Substitutions in a minibinder against an Escherichia coli fructose-like EIIB protein

The target is PTS system fructose-like EIIB component 2 from Escherichia coli O6:H1: MTKIIAVTACPSGVAHTYMAAEALESAAKAKGWEVKVETQGSIGLENELTAEDVASADMVILTKDIGIKFEERFAGKTIVRVNISDAVKRADAIMSKIEAHLAQTA

The starting design is a minibinder of 78 residues: PPEPGDGPLSPEEAQVVRDIFYRAMNELERRLRRRGVSALSRREIRRVVEAAFAEFGYDYPPELDLMYRVMVKMFGPQ

Backbone model:
Amino acid sequence: MTKIIAVTACPSGVAHTYMAAEALESAAKAKGWEVKVETQGSIGLENELTAEDVASADMVILTKDIGIKFEERFAGKTIVRVNISDAVKRADAIMSKIEAHLAQTA
Amino acid sequence: PPEPGDGPLSPEEAQVVRDIFYRAMNELERRLRRRGVSALSRREIRRVVEAAFAEFGYDYPPELDLMYRVMVKMFGPQ
């Protein structure tokens, strides 16, 4: 079972952070994949990724609009960096690109 | 006023979506506080989100549905 993890963060507030997280979650689930998305907002981390989540993940998606806290957790993982607007509007396309990448490396 | 599109959100579109989000979120928070309840029904949440989009003159069905799902996670039945 493919597992995707992601971190979303946005400099302009929580709206796009939460919307991107929901969009990524929905798109991964539509592929039949396991998914967990951490949000990093001004109040702190929500749905924090554990070491087990990272170890078991096949791909990491990070929004690139601002720096992601604790990015060193993902050392050695394959990372896709996306604008948060693309995560909100094009989550399906992001997942299709990941699917193609995983098929090449399988 | 911004038109819906397939490309990246323009700064104007991004701002309007943020405004709609906070409008809906603030109203849902207010209703929880005034009623002293821990959750609102999905139907009521949908109506509040729809009203927020209508207030700003926007009909973006994908963004509306996405925002509705976010608000259900925040304010809906667990």

The site centers on the target helix that carries A15, H16, Y18 and M19. From helix 1 of the binder, V17 and F21 lie against M19, while R18 and Y22 hydrogen-bond to target S12 and the V14 backbone, respectively. From helix 3, L66, M67 and V70 also meet M19, and R69 and K73 pair with an acidic patch formed by target E22 and E25. The binder's N-terminal loop runs past another helical stretch of the target, around S85 and K89. All structures and outcomes here come from computation, not from experiment.

The first step makes the substitution A14S in binder helix 1, where the alanine only grazes target H16. In this variant, predicted recognition of the target is about equal to that of the starting design. The serine is just as marginal a neighbor of H16, which suggests that its hydroxyl finds no useful partner. Alanine is retained.

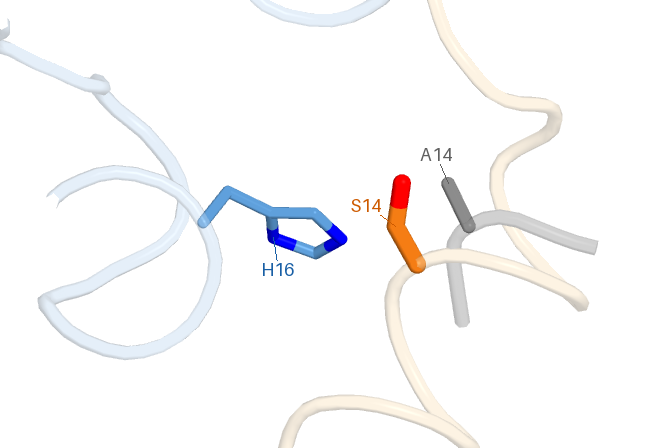
A14S beside target H16, with the old side chain in gray, the new one in orange and the target residue in blue. Dashes in these pictures mark polar contacts in a single prediction; a bond that most other predictions lack is treated as absent in the text.

P1N+R18H changes the binder's first residue, which has no stable contact, and the helix 1 arginine that touches and hydrogen-bonds to target S12. The pair improves predicted binding and is carried forward. N1 remains free, H18 only brushes target S12 and A15, and binder L9 moves from target K89 to I84. These contacts do not readily explain the gain, and neither substitution can be credited alone, but the arginine's hydrogen bond appears dispensable.

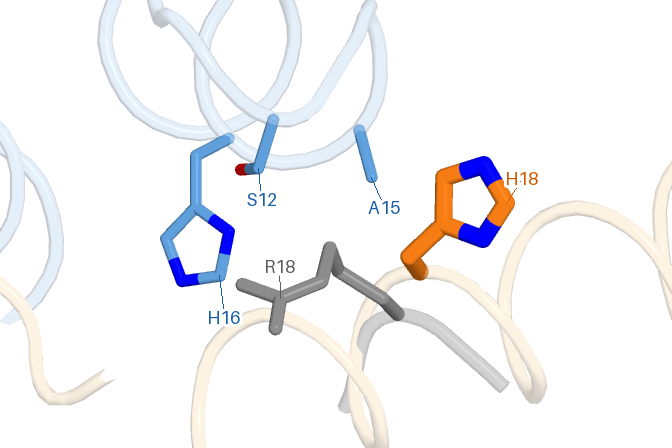
R18H with target S12, A15 and H16.

P8W replaces a binder loop proline that lightly touches target N83 and S85. After this substitution, the binder is expected to hold the target far more loosely than the best design so far does. The tryptophan lies against target H16, M19, S85, V88 and K89, but the binder shifts, its L9 leaves H16 and I84, and its G7 backbone loses a hydrogen bond to S85. The large ring probably gains its contacts by displacing a better arrangement. It is discarded.

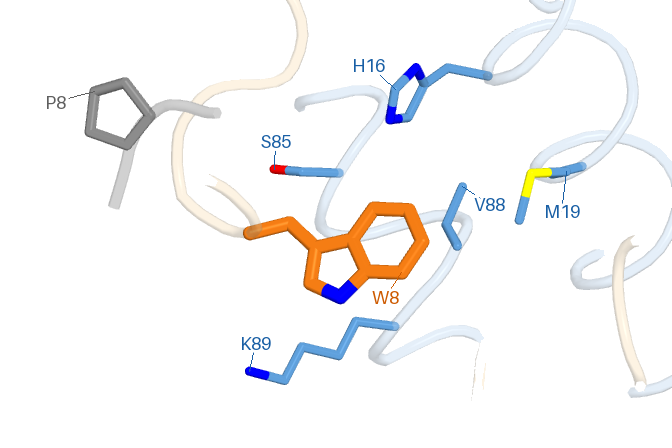
P8W among target H16, M19, S85, V88 and K89, with the old binder overlaid on the new pose.

E63I alters a helix 3 glutamate that pairs with target K89 in the starting design but now rests on M19. Versus the best design so far, the variant is predicted to be the stronger binder, and it is adopted. I63 makes only light contact with target M19 and V88. The binder loop also rearranges, with the G5 and G7 backbones bonding to K89 and P8 settling on S85. One plausible reason for the gain is that these nonpolar target residues accept a hydrocarbon neighbor more readily than a carboxylate, which is costly to shield from water.

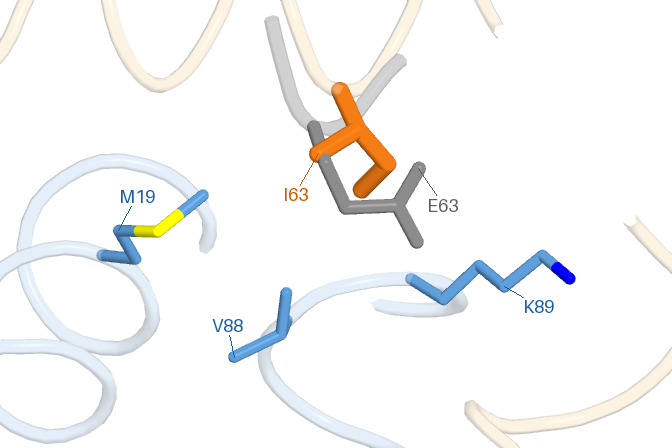
E63I with target M19, V88 and K89.

Consider A39S+Y60D, in binder loops, where A39 has no lasting contact and Y60 leans on target K89. The pair tends to improve modelled binding slightly and is kept. S39 stays off the target, whereas D60 forms a salt bridge with K89. That lysine gives up its links to binder G7 and E13, so an exchange of partners may explain why the gain is small. Binder F21 also reaches target Y18. The separate effect of each substitution is unknown.

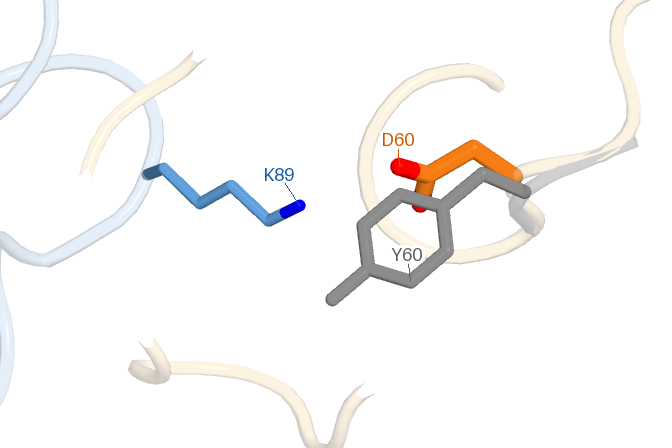
Y60D beside target K89.

A14F+Q15R changes adjacent residues of helix 1, where the A14 backbone now hydrogen-bonds to target H16 and Q15 has no regular partner. Under these substitutions, the computed interface becomes neither clearly stronger nor weaker. F14 keeps the backbone bond and lays its ring against target H16 and I84, while R15 remains unengaged. There seems to be room for the ring, although the added contact brings no net benefit in this pairing. The pair is not kept.

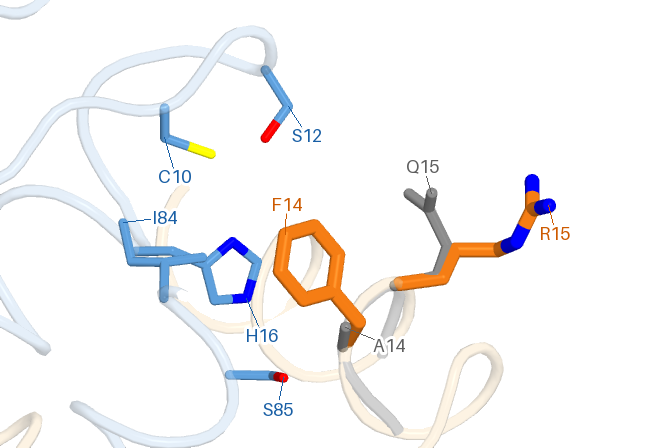
A14F+Q15R with target C10, S12, H16, I84 and S85.

G5D puts an acid in place of a binder loop glycine that skims target K89. In this variant, predicted recognition is poorer than in the best design so far. D5 forms no salt bridge with K89, the one from binder D60 disappears, and binder P8 leaves target D86. The loop may need glycine's flexibility here, and a nearby opposite charge does not guarantee pairing. Glycine stays.

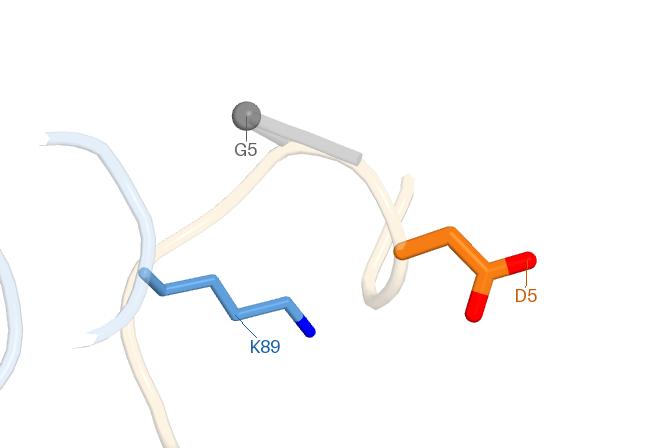
G5D near target K89, with the old binder superimposed on the new pose.

D6E lengthens a binder loop residue at the fringe of target K89 and R90. It has essentially no effect on predicted binding and is set aside. The E6 backbone hydrogen-bonds to R90, and binder P8 trades target S85 and D86 for R90. Binder E13 regains K89 while F21 loses target Y18, so gains and losses probably cancel.

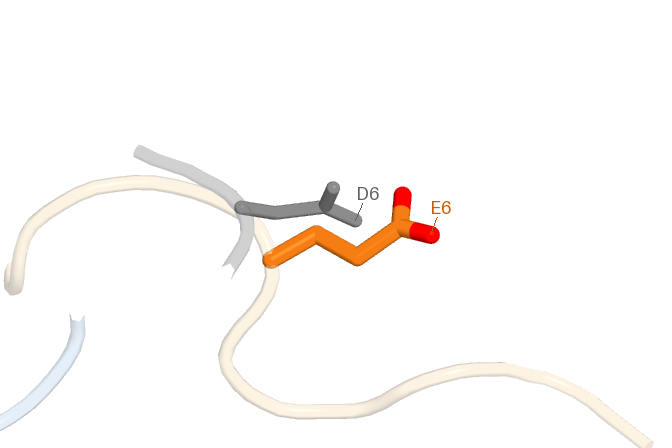
D6E, with no target residue near enough to be drawn.

L66N+K73H changes helix 3, where L66 rests on target M19, E22 and A23, and K73 forms salt bridges with E22 and E25. After the substitutions, the modelled binder holds the target more loosely than the best design so far does. N66 still meets M19 and E22 and bonds to the M19 backbone, but it loses A23, and H73 makes no stable contact. Reduced nonpolar packing, lost charge pairing or both could be responsible. The pair is dropped.

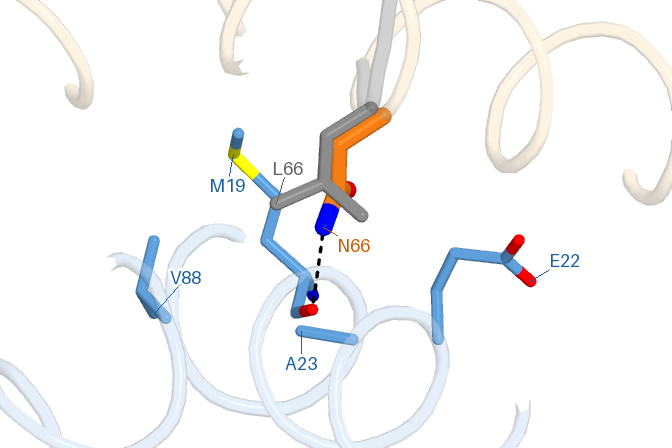
L66N with target M19, E22, A23 and V88.

L66F changes only that leucine, seated on target M19, E22 and A23. Versus the best design so far, the variant is predicted to be a much weaker binder and is rejected. F66 touches the same residues, but helix 1 loses packing, with binder V17 leaving M19, F21 leaving Y18 and Y22 leaving A15. The rigid, larger ring probably fits this seat poorly and props the neighboring helix away from the target.

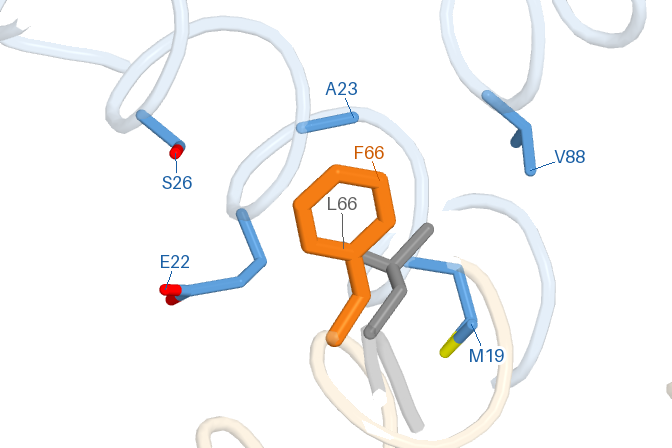
L66F with target M19, E22, A23, S26 and V88.

Consider Y22L+M74W, where binder Y22 bonds to the backbone of target V14 and touches A15, and binder M74 lies against target Y18. In the predictions, the pair tends to leave binding alone. L22 cannot make the tyrosine's hydrogen bond and only grazes V14, while W74 stays on Y18. Binder F21 and M25 now meet V14, which may compensate, though opposing effects of the two substitutions cannot be excluded. Neither is retained.

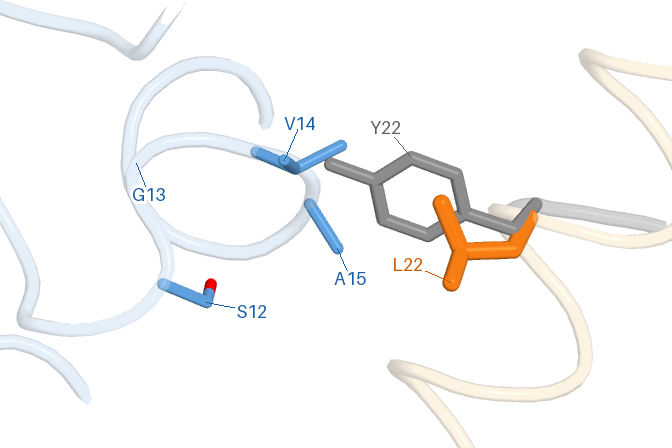
Y22L beside target S12, G13, V14 and A15.

D6L+L9E swaps an acid and a leucine within the binder loop, where D6 lies at the edge of target K89 and R90 and L9 sits against V88 and K89. Under this swap, the interface is expected to be about as strong as before. The L6 backbone bonds to R90, and E9 hydrogen-bonds to target H16 and touches S85. Binder A14 loses its own bond to H16 and P8 loses its packing, so the loop appears to trade one set of contacts for an equivalent one. The swap is not adopted.

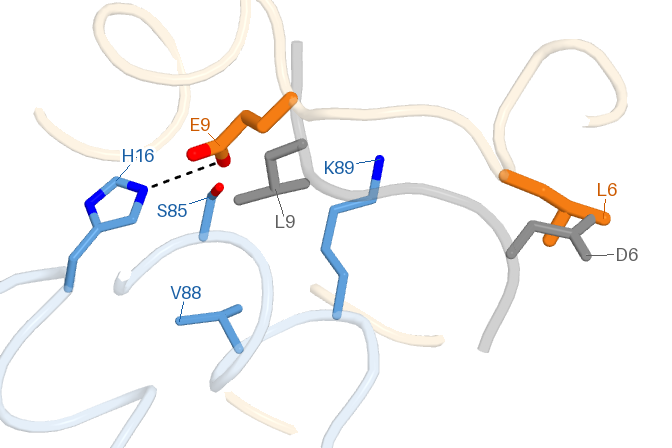
D6L+L9E with target H16, S85, V88 and K89.

D6Y places an aromatic ring at the same position, where the aspartate scarcely reaches target K89 and R90. In this variant, computed recognition is poorer than in the best design so far, and D6 stays. The tyrosine engages those residues no more closely, and binder P8 comes off target S85 and D86. The E6 and L6 variants also lose that packing but gain a backbone bond to R90, so the difference may be that nothing offsets the loss here.

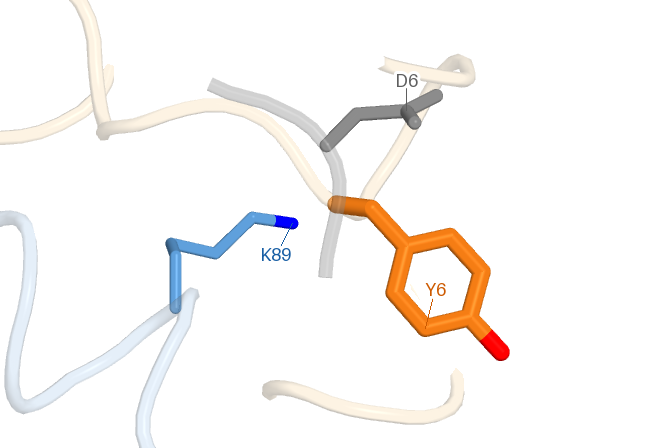
D6Y near target K89.

G7W+A14N replaces a binder loop glycine in slight contact with target K89 and R90, along with the alanine whose backbone bonds to H16. The pair greatly weakens predicted binding and is discarded. W7 meets target N83, N14 hydrogen-bonds to H16, and binder P2 reaches target V80, V82 and I94. However, binder L9, F21 and Y22 lose their packing on V88, Y18 and A15, respectively. A rerouted loop may be disturbing the central interface, although the effect cannot be assigned to one substitution.

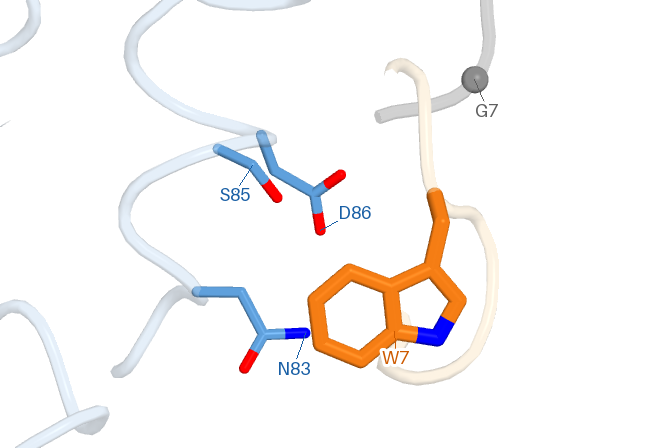
G7W with target N83, S85 and D86, the old binder being overlaid on the new pose.

P2Y changes a proline near the binder's N terminus that has no persistent target contact. After the substitution, the binder is predicted to hold on more loosely than the best design so far does. Y2 finds no partner either, and binder P8 loses contact with target D86. The contacts offer little explanation for the result. Proline is retained.

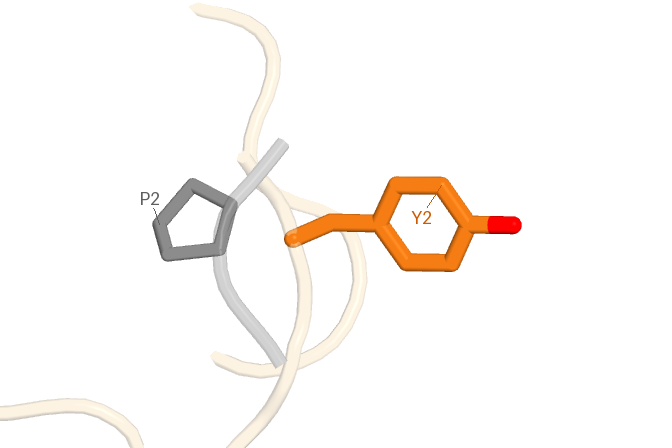
P2Y, with the old binder superimposed on the new pose and no target residue close enough to show.

P8G+A14F removes the binder proline that rests on target S85 and D86 and enlarges the alanine whose backbone bonds to H16. Versus the best design so far, the variant is predicted to be a slightly stronger binder, and it is carried forward. The G8 backbone hydrogen-bonds to D86, binder L9 forms a backbone-to-backbone bond with S85, and binder E13 pairs with K89. F14 again covers target H16 and I84. Because A14F gives no net gain alongside Q15R, a more flexible loop may contribute here, but P8G is not tested alone.

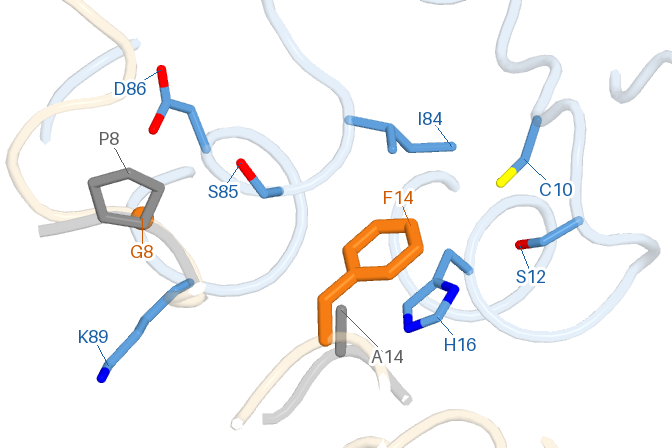
P8G+A14F with target residues including H16, I84, S85, D86 and K89.

Consider P4V+G8S in the binder loop, where P4 has no regular contact and the G8 backbone bonds to target D86. The pair tends to leave modelled binding unchanged and is not kept. V4 lies against target R90 and A93, and S8 hydrogen-bonds to D86. Binder L9, however, loses its bond to S85 and its contact with V88, and E13 parts from K89. The new contacts toward the N terminus probably just balance these losses.

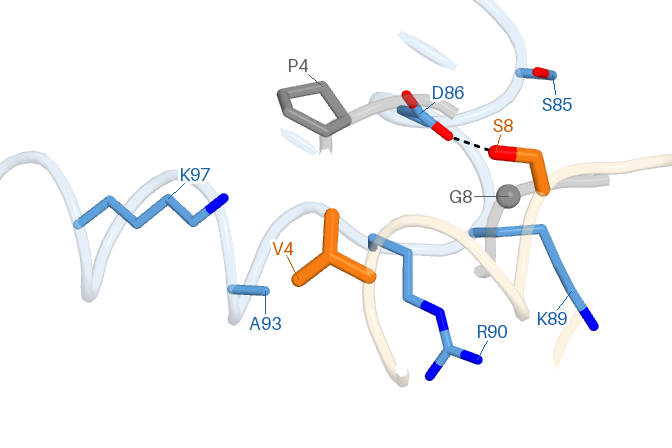
P4V+G8S with target S85, D86, K89, R90, A93 and K97.

The best design overall carries P1N+P8G+A14F+R18H+A39S+Y60D+E63I. It is predicted to bind far better than the starting design, and its interface is modelled with confidence.

Its sequence is: NPEPGDGGLSPEEFQVVHDIFYRAMNELERRLRRRGVSSLSRREIRRVVEAAFAEFGYDDPPILDLMYRVMVKMFGPQ

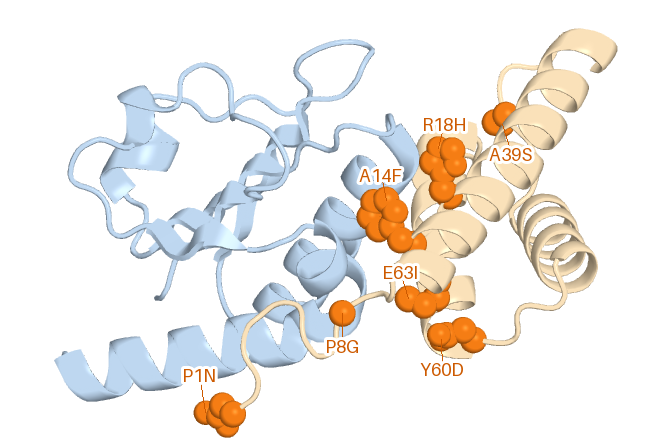
The whole final complex, with the target in pale blue, the binder in pale orange and side chains that differ from the start as orange spheres.

Against this target, the predictions favor a nonpolar cluster around M19, supplied by binder V17, F21, L66, M67 and V70, with V70 and M74 covering target Y18. Leucine suits position 66, where phenylalanine fares much worse. Beside the cluster, the long basic side chains of binder R69 and K73 pair with the acidic patch at target E22 and E25, and isoleucine is preferred to glutamate at binder position 63. Along helix 1, F14 covers target H16 and I84, while H18 and Y22 bond to the backbones of target S12 and V14, although Y22 can give way to leucine in the company of M74W.

At the edge of the site, the predictions favor a small residue at binder position 8, with the loop backbone bonding to target S85 and D86 and L9 resting on V88 and K89. Target K89 takes an acidic partner, which in the final design is E13 rather than D60. The changes to avoid are aspartate at binder position 5, the combined loss of L66 and K73, a bulky ring at 66, and aromatic residues in the N-terminal loop. Every variant with such a ring at position 2, 6, 7 or 8 is predicted to bind more weakly, even when the ring makes new contacts of its own.